An exposed β-strand poses a double chemical problem: its backbone offers hydrogen bonds, while its side chains present a mixture of greasy, polar and charged groups. The UPF0235 protein C7449_103407, from Alphaproteobacteria, offered such a strand beside a helix, and a nanobody was varied against it. All structures and binding outcomes here were computed, not measured.

Target sequence: MPYRRHEDYISLTVRLTPNGGRDAIDGVETDASGDRHLKIRVRAVPEKGQANKALVAVIAKAAGVPKSAVSLVSGETQRKKILRIDGDPEEILKRLGL

Starting nanobody: QVQLQESGGGLVQPGGSLRLSCAASGFTLSDHDNFWVRQAPGEGREWVSVIRWRGGTTYYADSVKGRFTIARDNVKNTLYLLMDSLKSDDTAVYYCAANVTDADTEIKYFHWGQGTQVTVSS

Co-folded model of the target and the binder:
């Protein structure tokens, strides 16, 4: 599972592709190590946090939460990132199709 | 600059107690959620405890509930983890963290300390 549930948030593992032509959630993928992640593309370039800003916007919209409910736990400069999404875990997962 | 520095780890016998400290600089801890996270050798990270911003609620992992207490001293800008009734399973590197909004991008990023080792053995 690319996520872990908690009482009032989830943690979510994503892999971000900047310069991806469009902002999209591409679904769940398993990497070579057997770890699962949500694959995401954004149009934004990977400079000055622009790709991370687009990532937060895509995830917040898809999860139905304000952007302030989404934070980067790790991977600020890496493609593979862990996000925290505050809110009702059941609703967030349902909206993300997980 | 946002910085977090843990201290107070060490070697302790089963049943013992420790207090971990996390000194913050460059931001005010109480404006953000603050976390303790631990990682034992060969294992993933376990989210041990959270204290929410502005006198907020606390949460504990089931594995530590009733034994650990998270606390914040706003005057000293310092986060604590009070650990009682320690077991060998509590052996890990303990990290403090805070989710701080970056002024330039407005993205919330977790900032992490360097970690402090806790070893529980007889």
């Amino acid at each position: 599972m690319p996520y872990r549930r908690h009482e009032d948030y989830i943690s979510l593992t994503v892999r971000l592709t900047p310069n991806g032509g469009r902002d999209a959630i591409d679904g769940v993928e398993t990497d070579a190590s057997g770890d699962r992640h949500l694959k995401i593309r954004v149009r934004a370039v990977p400079e000055k946090g622009q790709a991370n800003k687009a990532l937060v916007a895509v995830i917040a919209k898809a999860a139905g939460v304000p952007k302030s409910a989404v934070s980067l736990v790790s991977g600020e400069t890496q493609r593979k990132k862990i996000l925290r999404i505050d809110g009702d875990p059941e609703e967030i997962l349902k909206r993300l199709g997980l | 600059q946002v910085q977090l520095q843990e201290s107070g780890g060490g070697l302790v016998q089963p049943g013992g107690s420790l207090r971990l400290s996390c000194a913050a600089s460059g931001f005010t801890l109480s404006d953000h959620d603050n976390f303790w996270v631990r990682q034992a050798p060969g294992e993933g990270r376990e989210w041990v405890s959270v204290i929410r911003w502005r006198g907020g609620t606390t949460y504990y992992a089931d594995s530590v509930k009733g034994r650990f207490t998270i606390a914040r001293d706003n005057v000293k800008n310092t986060l604590y983890l009070l650990m009682d009734s320690l077991k060998s399973d509590d052996t890990a590197v303990y990290y403090c963290a805070a989710n701080v909004t970056d002024a330039d991008t407005e993205i919330k990023y977790f900032h992490w300390g360097q970690g402090t080792q806790v070893t529980v053995s007889s």

Numbering ran sequentially along each chain, without an antibody scheme. Initially, binder CDR3 residues Lys108 and Phe110 made backbone hydrogen bonds with target Leu72, while binder Ile107 lay against the helix. Each trial modified the best design so far, called the parent sequence.

Trial 1 introduced K108M and Y109N, and predicted engagement with the target was severely impaired. Binder Lys108 had hydrogen-bonded to the backbone of target Ser68, while binder Tyr109 had hydrogen-bonded to target Asn52 and rested on Leu72 and Glu76. The variant could not be placed reliably, and either substitution might have been responsible.

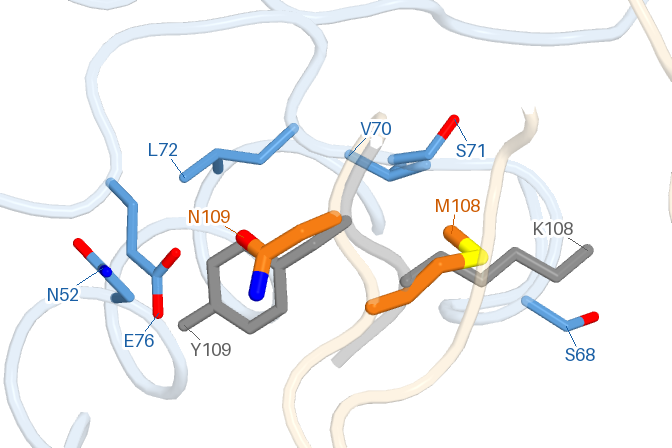
K108M and Y109N overlaid on the parent pose, with old side chains gray, new ones orange, and target residues, including Ser68 and Leu72, blue. In every panel, a dashed line is a polar contact in that particular model; the discussion ignores those that don't recur across predictions.

In trial 2, I107M was expected to weaken the complex. Binder Ile107 had leaned on target Asn52 and Lys53, whereas the methionine variant found no dependable position. A longer, more flexible chain probably suited this helical surface less than a compact, branched one.

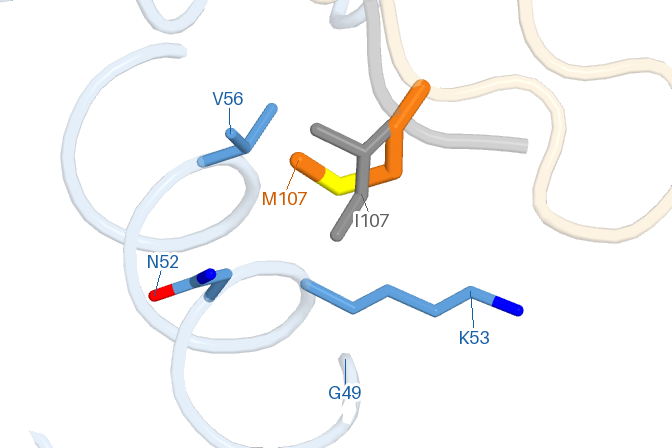
I107M beside target Asn52, Lys53 and Val56.

Under F35W, K108L and F110M in trial 3, modelled affinity fell sharply. Binder Phe35 and Phe110 had both touched target Arg84, with Phe110 also covering target Ser71 and Val73. Leucine could not reproduce the lysine's hydrogen bond to target Ser68, but with three substitutions and an uncertain structure, the cause stayed unresolved.

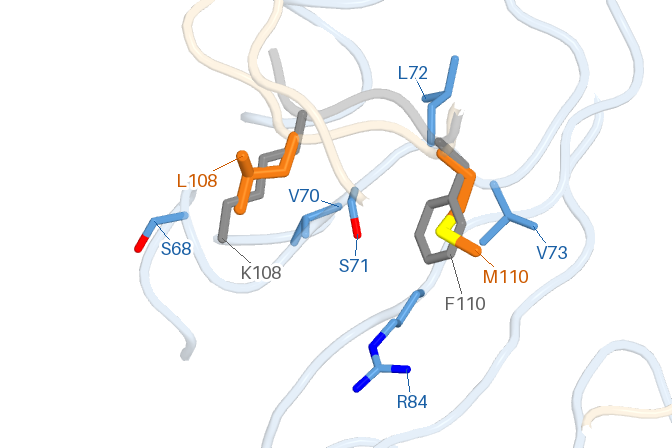
K108L and F110M overlaid on the parent pose near target Ser68, Val73 and Arg84.

The R52N and T105Y variant of trial 4 had a much lower computed affinity than the parent sequence. Binder Arg52 had formed salt bridges with target Asp8 and Asp86, while binder Thr105 had only grazed target Lys48, Gly49 and Lys53. No clear binding mode emerged; lost charge or added bulk could have been the reason.

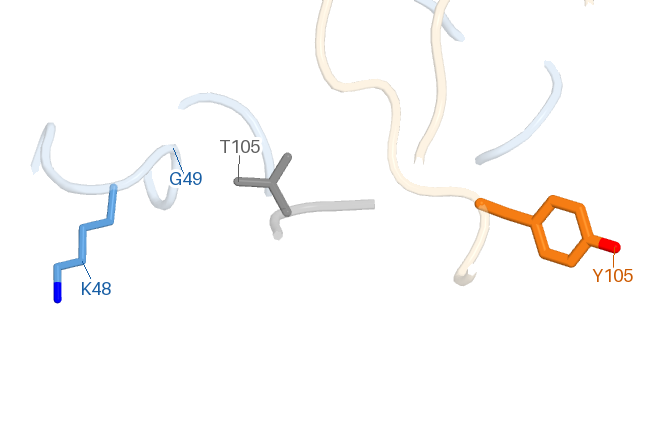
T105Y overlaid on the parent pose near target Lys48 and Gly49.

With F110N in trial 5, predicted binding dropped steeply. The binder's phenyl ring had spanned target Ser71, Val73 and Arg84, and without it the complex was poorly defined. Because asparagine could still offer the same backbone hydrogen bond, this single substitution suggested that the broad, nonpolar side chain mattered in itself.

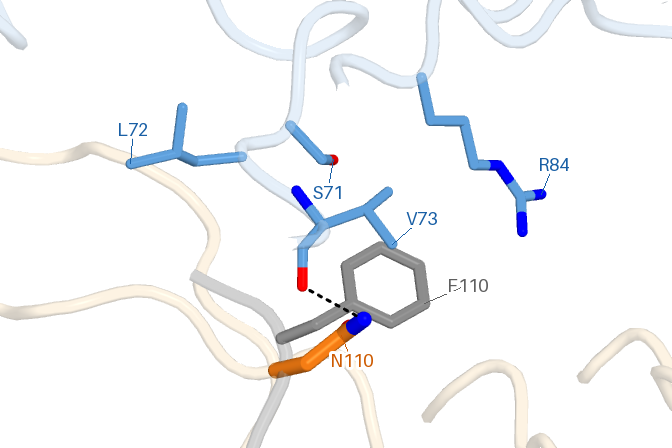
F110N beside target Ser71, Val73 and Arg84.

I107W, in trial 6, was computed to be highly unfavorable for binding. No trustworthy arrangement replaced the isoleucine's contacts with target Asn52 and Lys53. Taken with the methionine result, this implied limited room against the helix, too little for an indole ring.

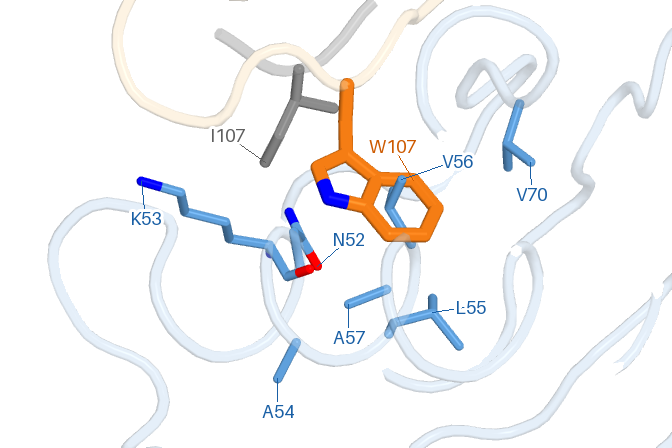
I107W overlaid on the parent pose near target Asn52, Lys53 and Val56.

When the binder took on Y59W and F110Y in trial 7, its modelled engagement was impaired. Binder Tyr59 had contacted target Asp8, and the second substitution added a hydroxyl to the ring lying over target Val73. Either enlargement may have fitted poorly, but the variant's placement was too doubtful to tell.

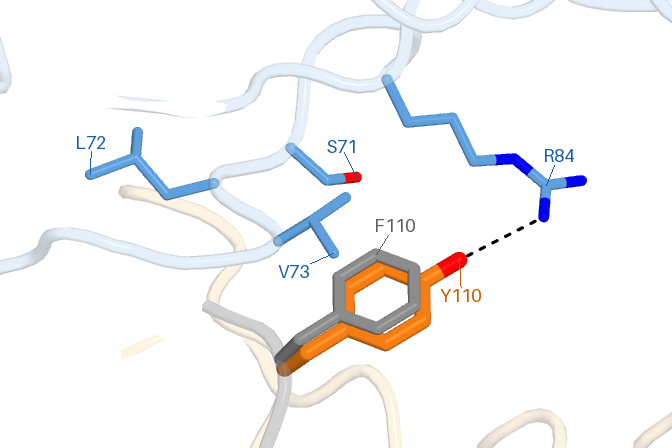
F110Y beside target Ser71, Val73 and Arg84.

In trial 8, I107V was expected to strengthen the complex. Valine kept the contacts with target Asn52 and Lys53 and added one with Val56. Being β-branched like isoleucine but a carbon smaller, it perhaps settled more closely against the helix. This variant became the parent sequence.

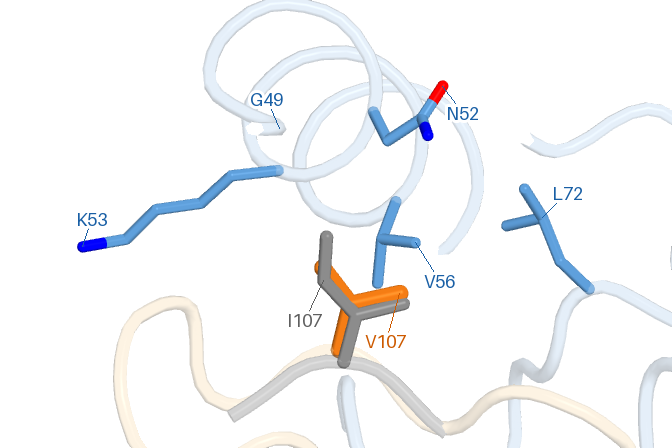
I107V beside target Asn52, Lys53 and Val56.

Under R52E, N99H and F110M in trial 9, predicted affinity went far down. Binder position 52, formerly paired with target Asp8 and Asp86, now shared their charge, and the ring over target Val73 was gone. Binder Asn99 had merely brushed target Ser71. Repulsion and lost packing were both plausible, though no reliable structure distinguished them.

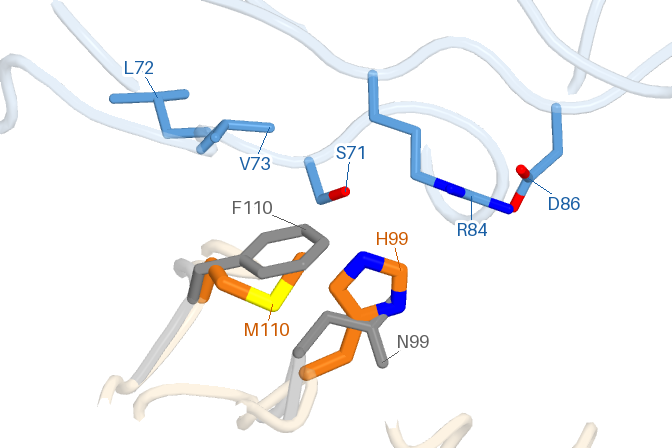
F110M and N99H overlaid on the parent pose near target Ser71, Val73 and Arg84.

The T57S and E106G variant of trial 10 had a higher computed affinity than the parent sequence. Neither binder position touched the target consistently, before or after, so contacts did not explain the result. Glycine may have let CDR3 bend more easily, although its effect was not isolated. Both substitutions were carried forward.

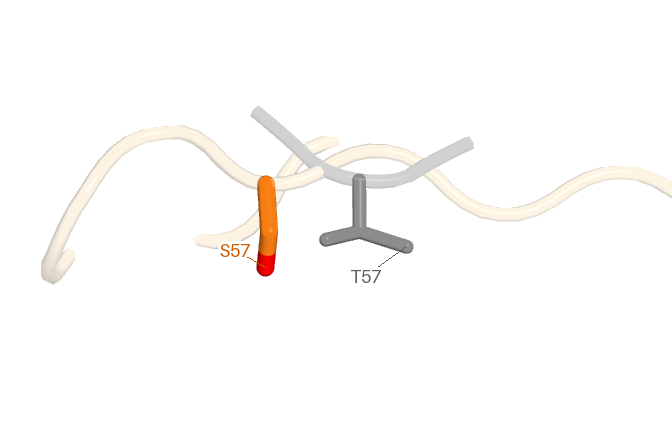
T57S, with no target residue near enough to be drawn.

With Y59H, T105S and K108L in trial 11, modelled binding declined greatly. In this parent sequence, binder Tyr59 made no lasting contact, Thr105 rested on target Gly49, and binder Lys108 lay along target Ser68 and Ser71. The variant lacked a credible pose. Losing the lysine again accompanied a large decline, though again alongside other substitutions.

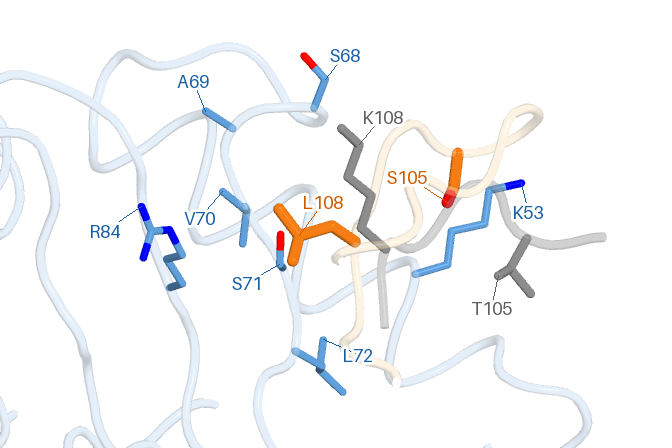
K108L and T105S overlaid on the parent pose near target Lys53, Ser68 and Ser71.

V107W with Y109N, in trial 12, was predicted to be strongly unfavorable. Binder Val107 had fitted against the target helix, and binder Tyr109 had covered target Leu72 and Glu76. The resulting complex was ill defined, possibly because one side chain became too large while the other lost its packing surface.

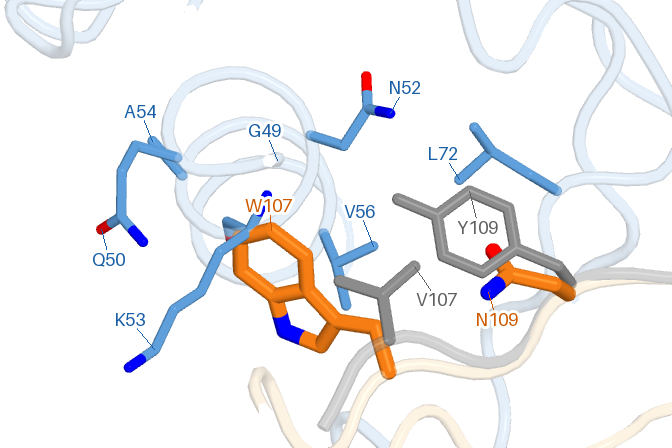
V107W and Y109N overlaid on the parent pose near target Asn52, Val56 and Leu72.

When the binder took on Y109W in trial 13, its computed engagement was greatly impaired. Tryptophan still touched target Leu72 and Glu76 but lacked the tyrosine's hydrogen bond to Asn52. Elsewhere, binder Trp47 left target Tyr9, and binder Arg52 lost its salt bridge to target Asp86, suggesting that the larger ring had shifted the nanobody.

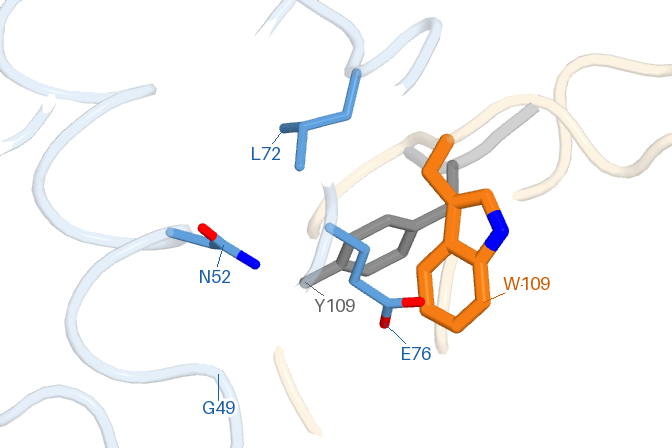
Y109W beside target Asn52, Leu72 and Glu76.

In trial 14, V107D was expected to weaken the complex drastically. Valine had nestled against target Asn52, Lys53 and Val56, whereas the aspartate variant could not be positioned with confidence. Stripping water from a carboxylate beside Val56 probably cost more than the nearby lysine could repay.

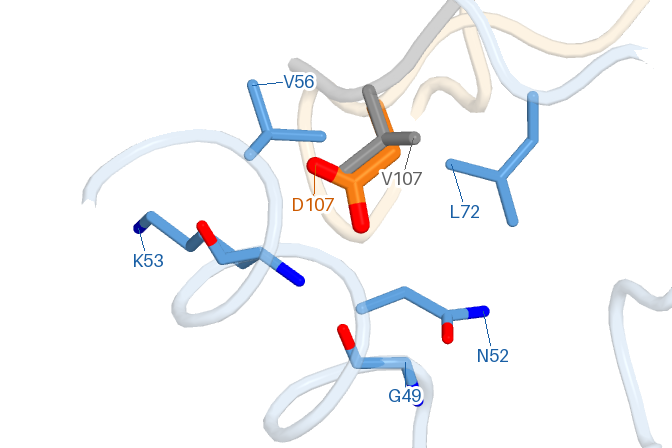
V107D overlaid on the parent pose near target Asn52, Lys53 and Val56.

Under F35Y and N99D in trial 15, predicted affinity went down. Binder Tyr35 kept the packing against target Arg84 and added a hydrogen bond to it. However, binder Asp99 lost the asparagine's hydrogen bond to target Ser71, and binder Trp47 parted from target Tyr9. The new bond apparently did not offset the other changes.

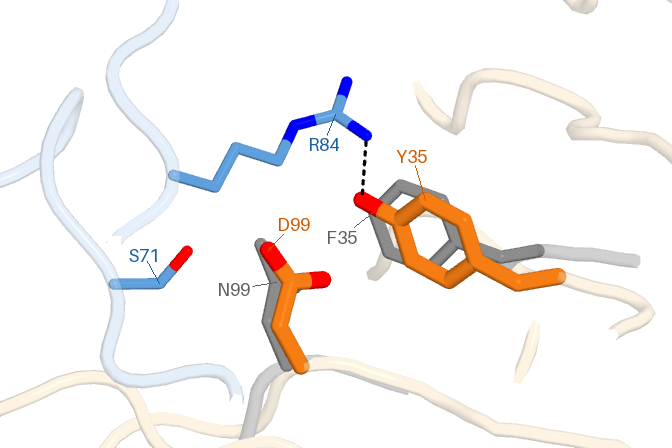
F35Y and N99D beside target Ser71 and Arg84.

The D33G and Y109E variant of trial 16 had a far lower modelled affinity than the parent sequence. Binder Asp33 had sat near the like charge of target Asp86, and binder Tyr109 had rested on target Leu72 and Glu76. Glycine removed one possible repulsion, but glutamate may have created another with Glu76 while giving up nonpolar packing. The variant's structure was too uncertain to confirm either effect.

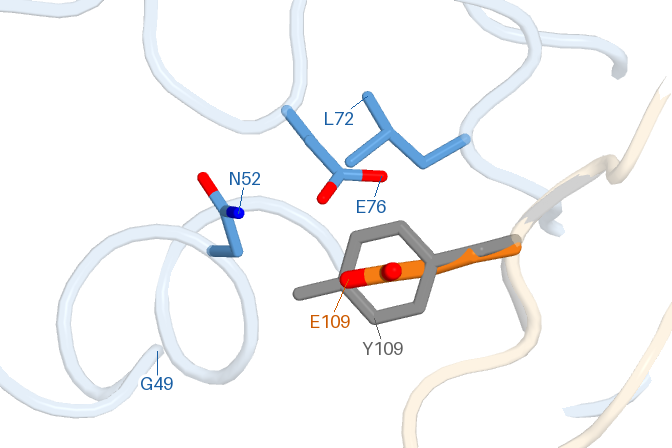
Y109E beside target Asn52, Leu72 and Glu76.

With N99L, V107I and Y109I in trial 17, predicted binding went up. Binder Ile107 retained the valine's helix contacts, including target Val56. Binder Ile109 stayed against target Leu72 and Glu76 without hydrogen-bonding to Asn52, and binder Leu99 only skimmed target Ser71, where asparagine had made a hydrogen bond. Binder Phe35 and Arg52 also lost their respective contacts with target Arg84 and Asp8. Binder Asp33 no longer lay near target Asp86, perhaps easing a repulsion, but the contacts did not otherwise explain the gain, and no single substitution could be credited. All three were kept.

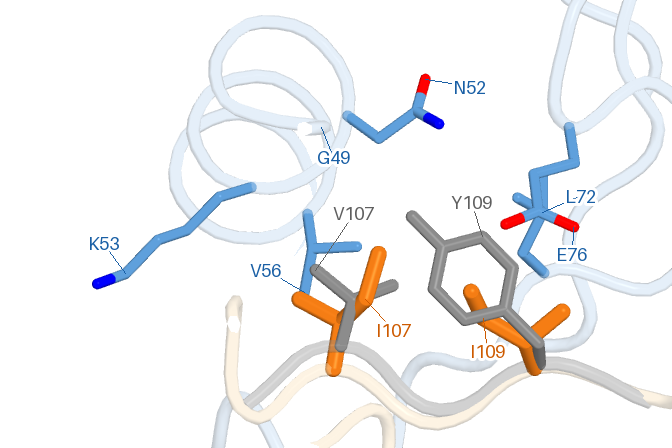
V107I and Y109I beside target Asn52, Val56, Leu72 and Glu76.

This variant was the best overall, with a confidently modelled interface and predicted binding far above that of the starting nanobody. It carried T57S, N99L, E106G and Y109I, position 107 having returned to isoleucine.

Final nanobody: QVQLQESGGGLVQPGGSLRLSCAASGFTLSDHDNFWVRQAPGEGREWVSVIRWRGGSTYYADSVKGRFTIARDNVKNTLYLLMDSLKSDDTAVYYCAALVTDADTGIKIFHWGQGTQVTVSS

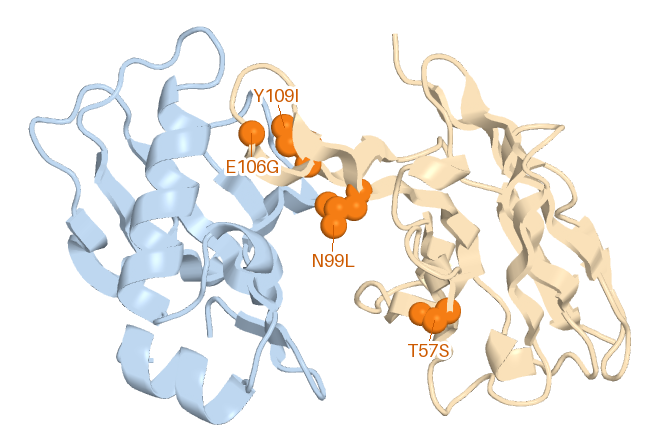
The whole final complex, with the target pale blue, the binder pale orange, and side chains that differ from the start as orange spheres.

For this target, the predictions favored an interface carried by binder positions 107 to 110, with backbone hydrogen bonds from 108 and 110 to target Leu72. Binder Thr105 flanked this segment at target Gly49 and Lys53, and binder Trp112 at target Val73.

Position 107, against the target helix, favored a compact, β-branched, nonpolar side chain over methionine, tryptophan or aspartate; valine led in the direct comparison, although the best design held isoleucine. At 108, lysine reaching the backbone of target Ser68 appeared preferable to leucine or methionine, though it was never replaced alone. Position 109, over target Leu72 and Glu76, accepted isoleucine or tyrosine but not tryptophan, and combinations containing asparagine or glutamate there fared badly. At 110, phenylalanine across target Ser71, Val73 and Arg84 outranked every variant that replaced it. Overall, the predictions favored keeping the backbone pairing and the lysine, with closely fitting nonpolar side chains around them, and avoiding extra bulk or negative charge in this segment.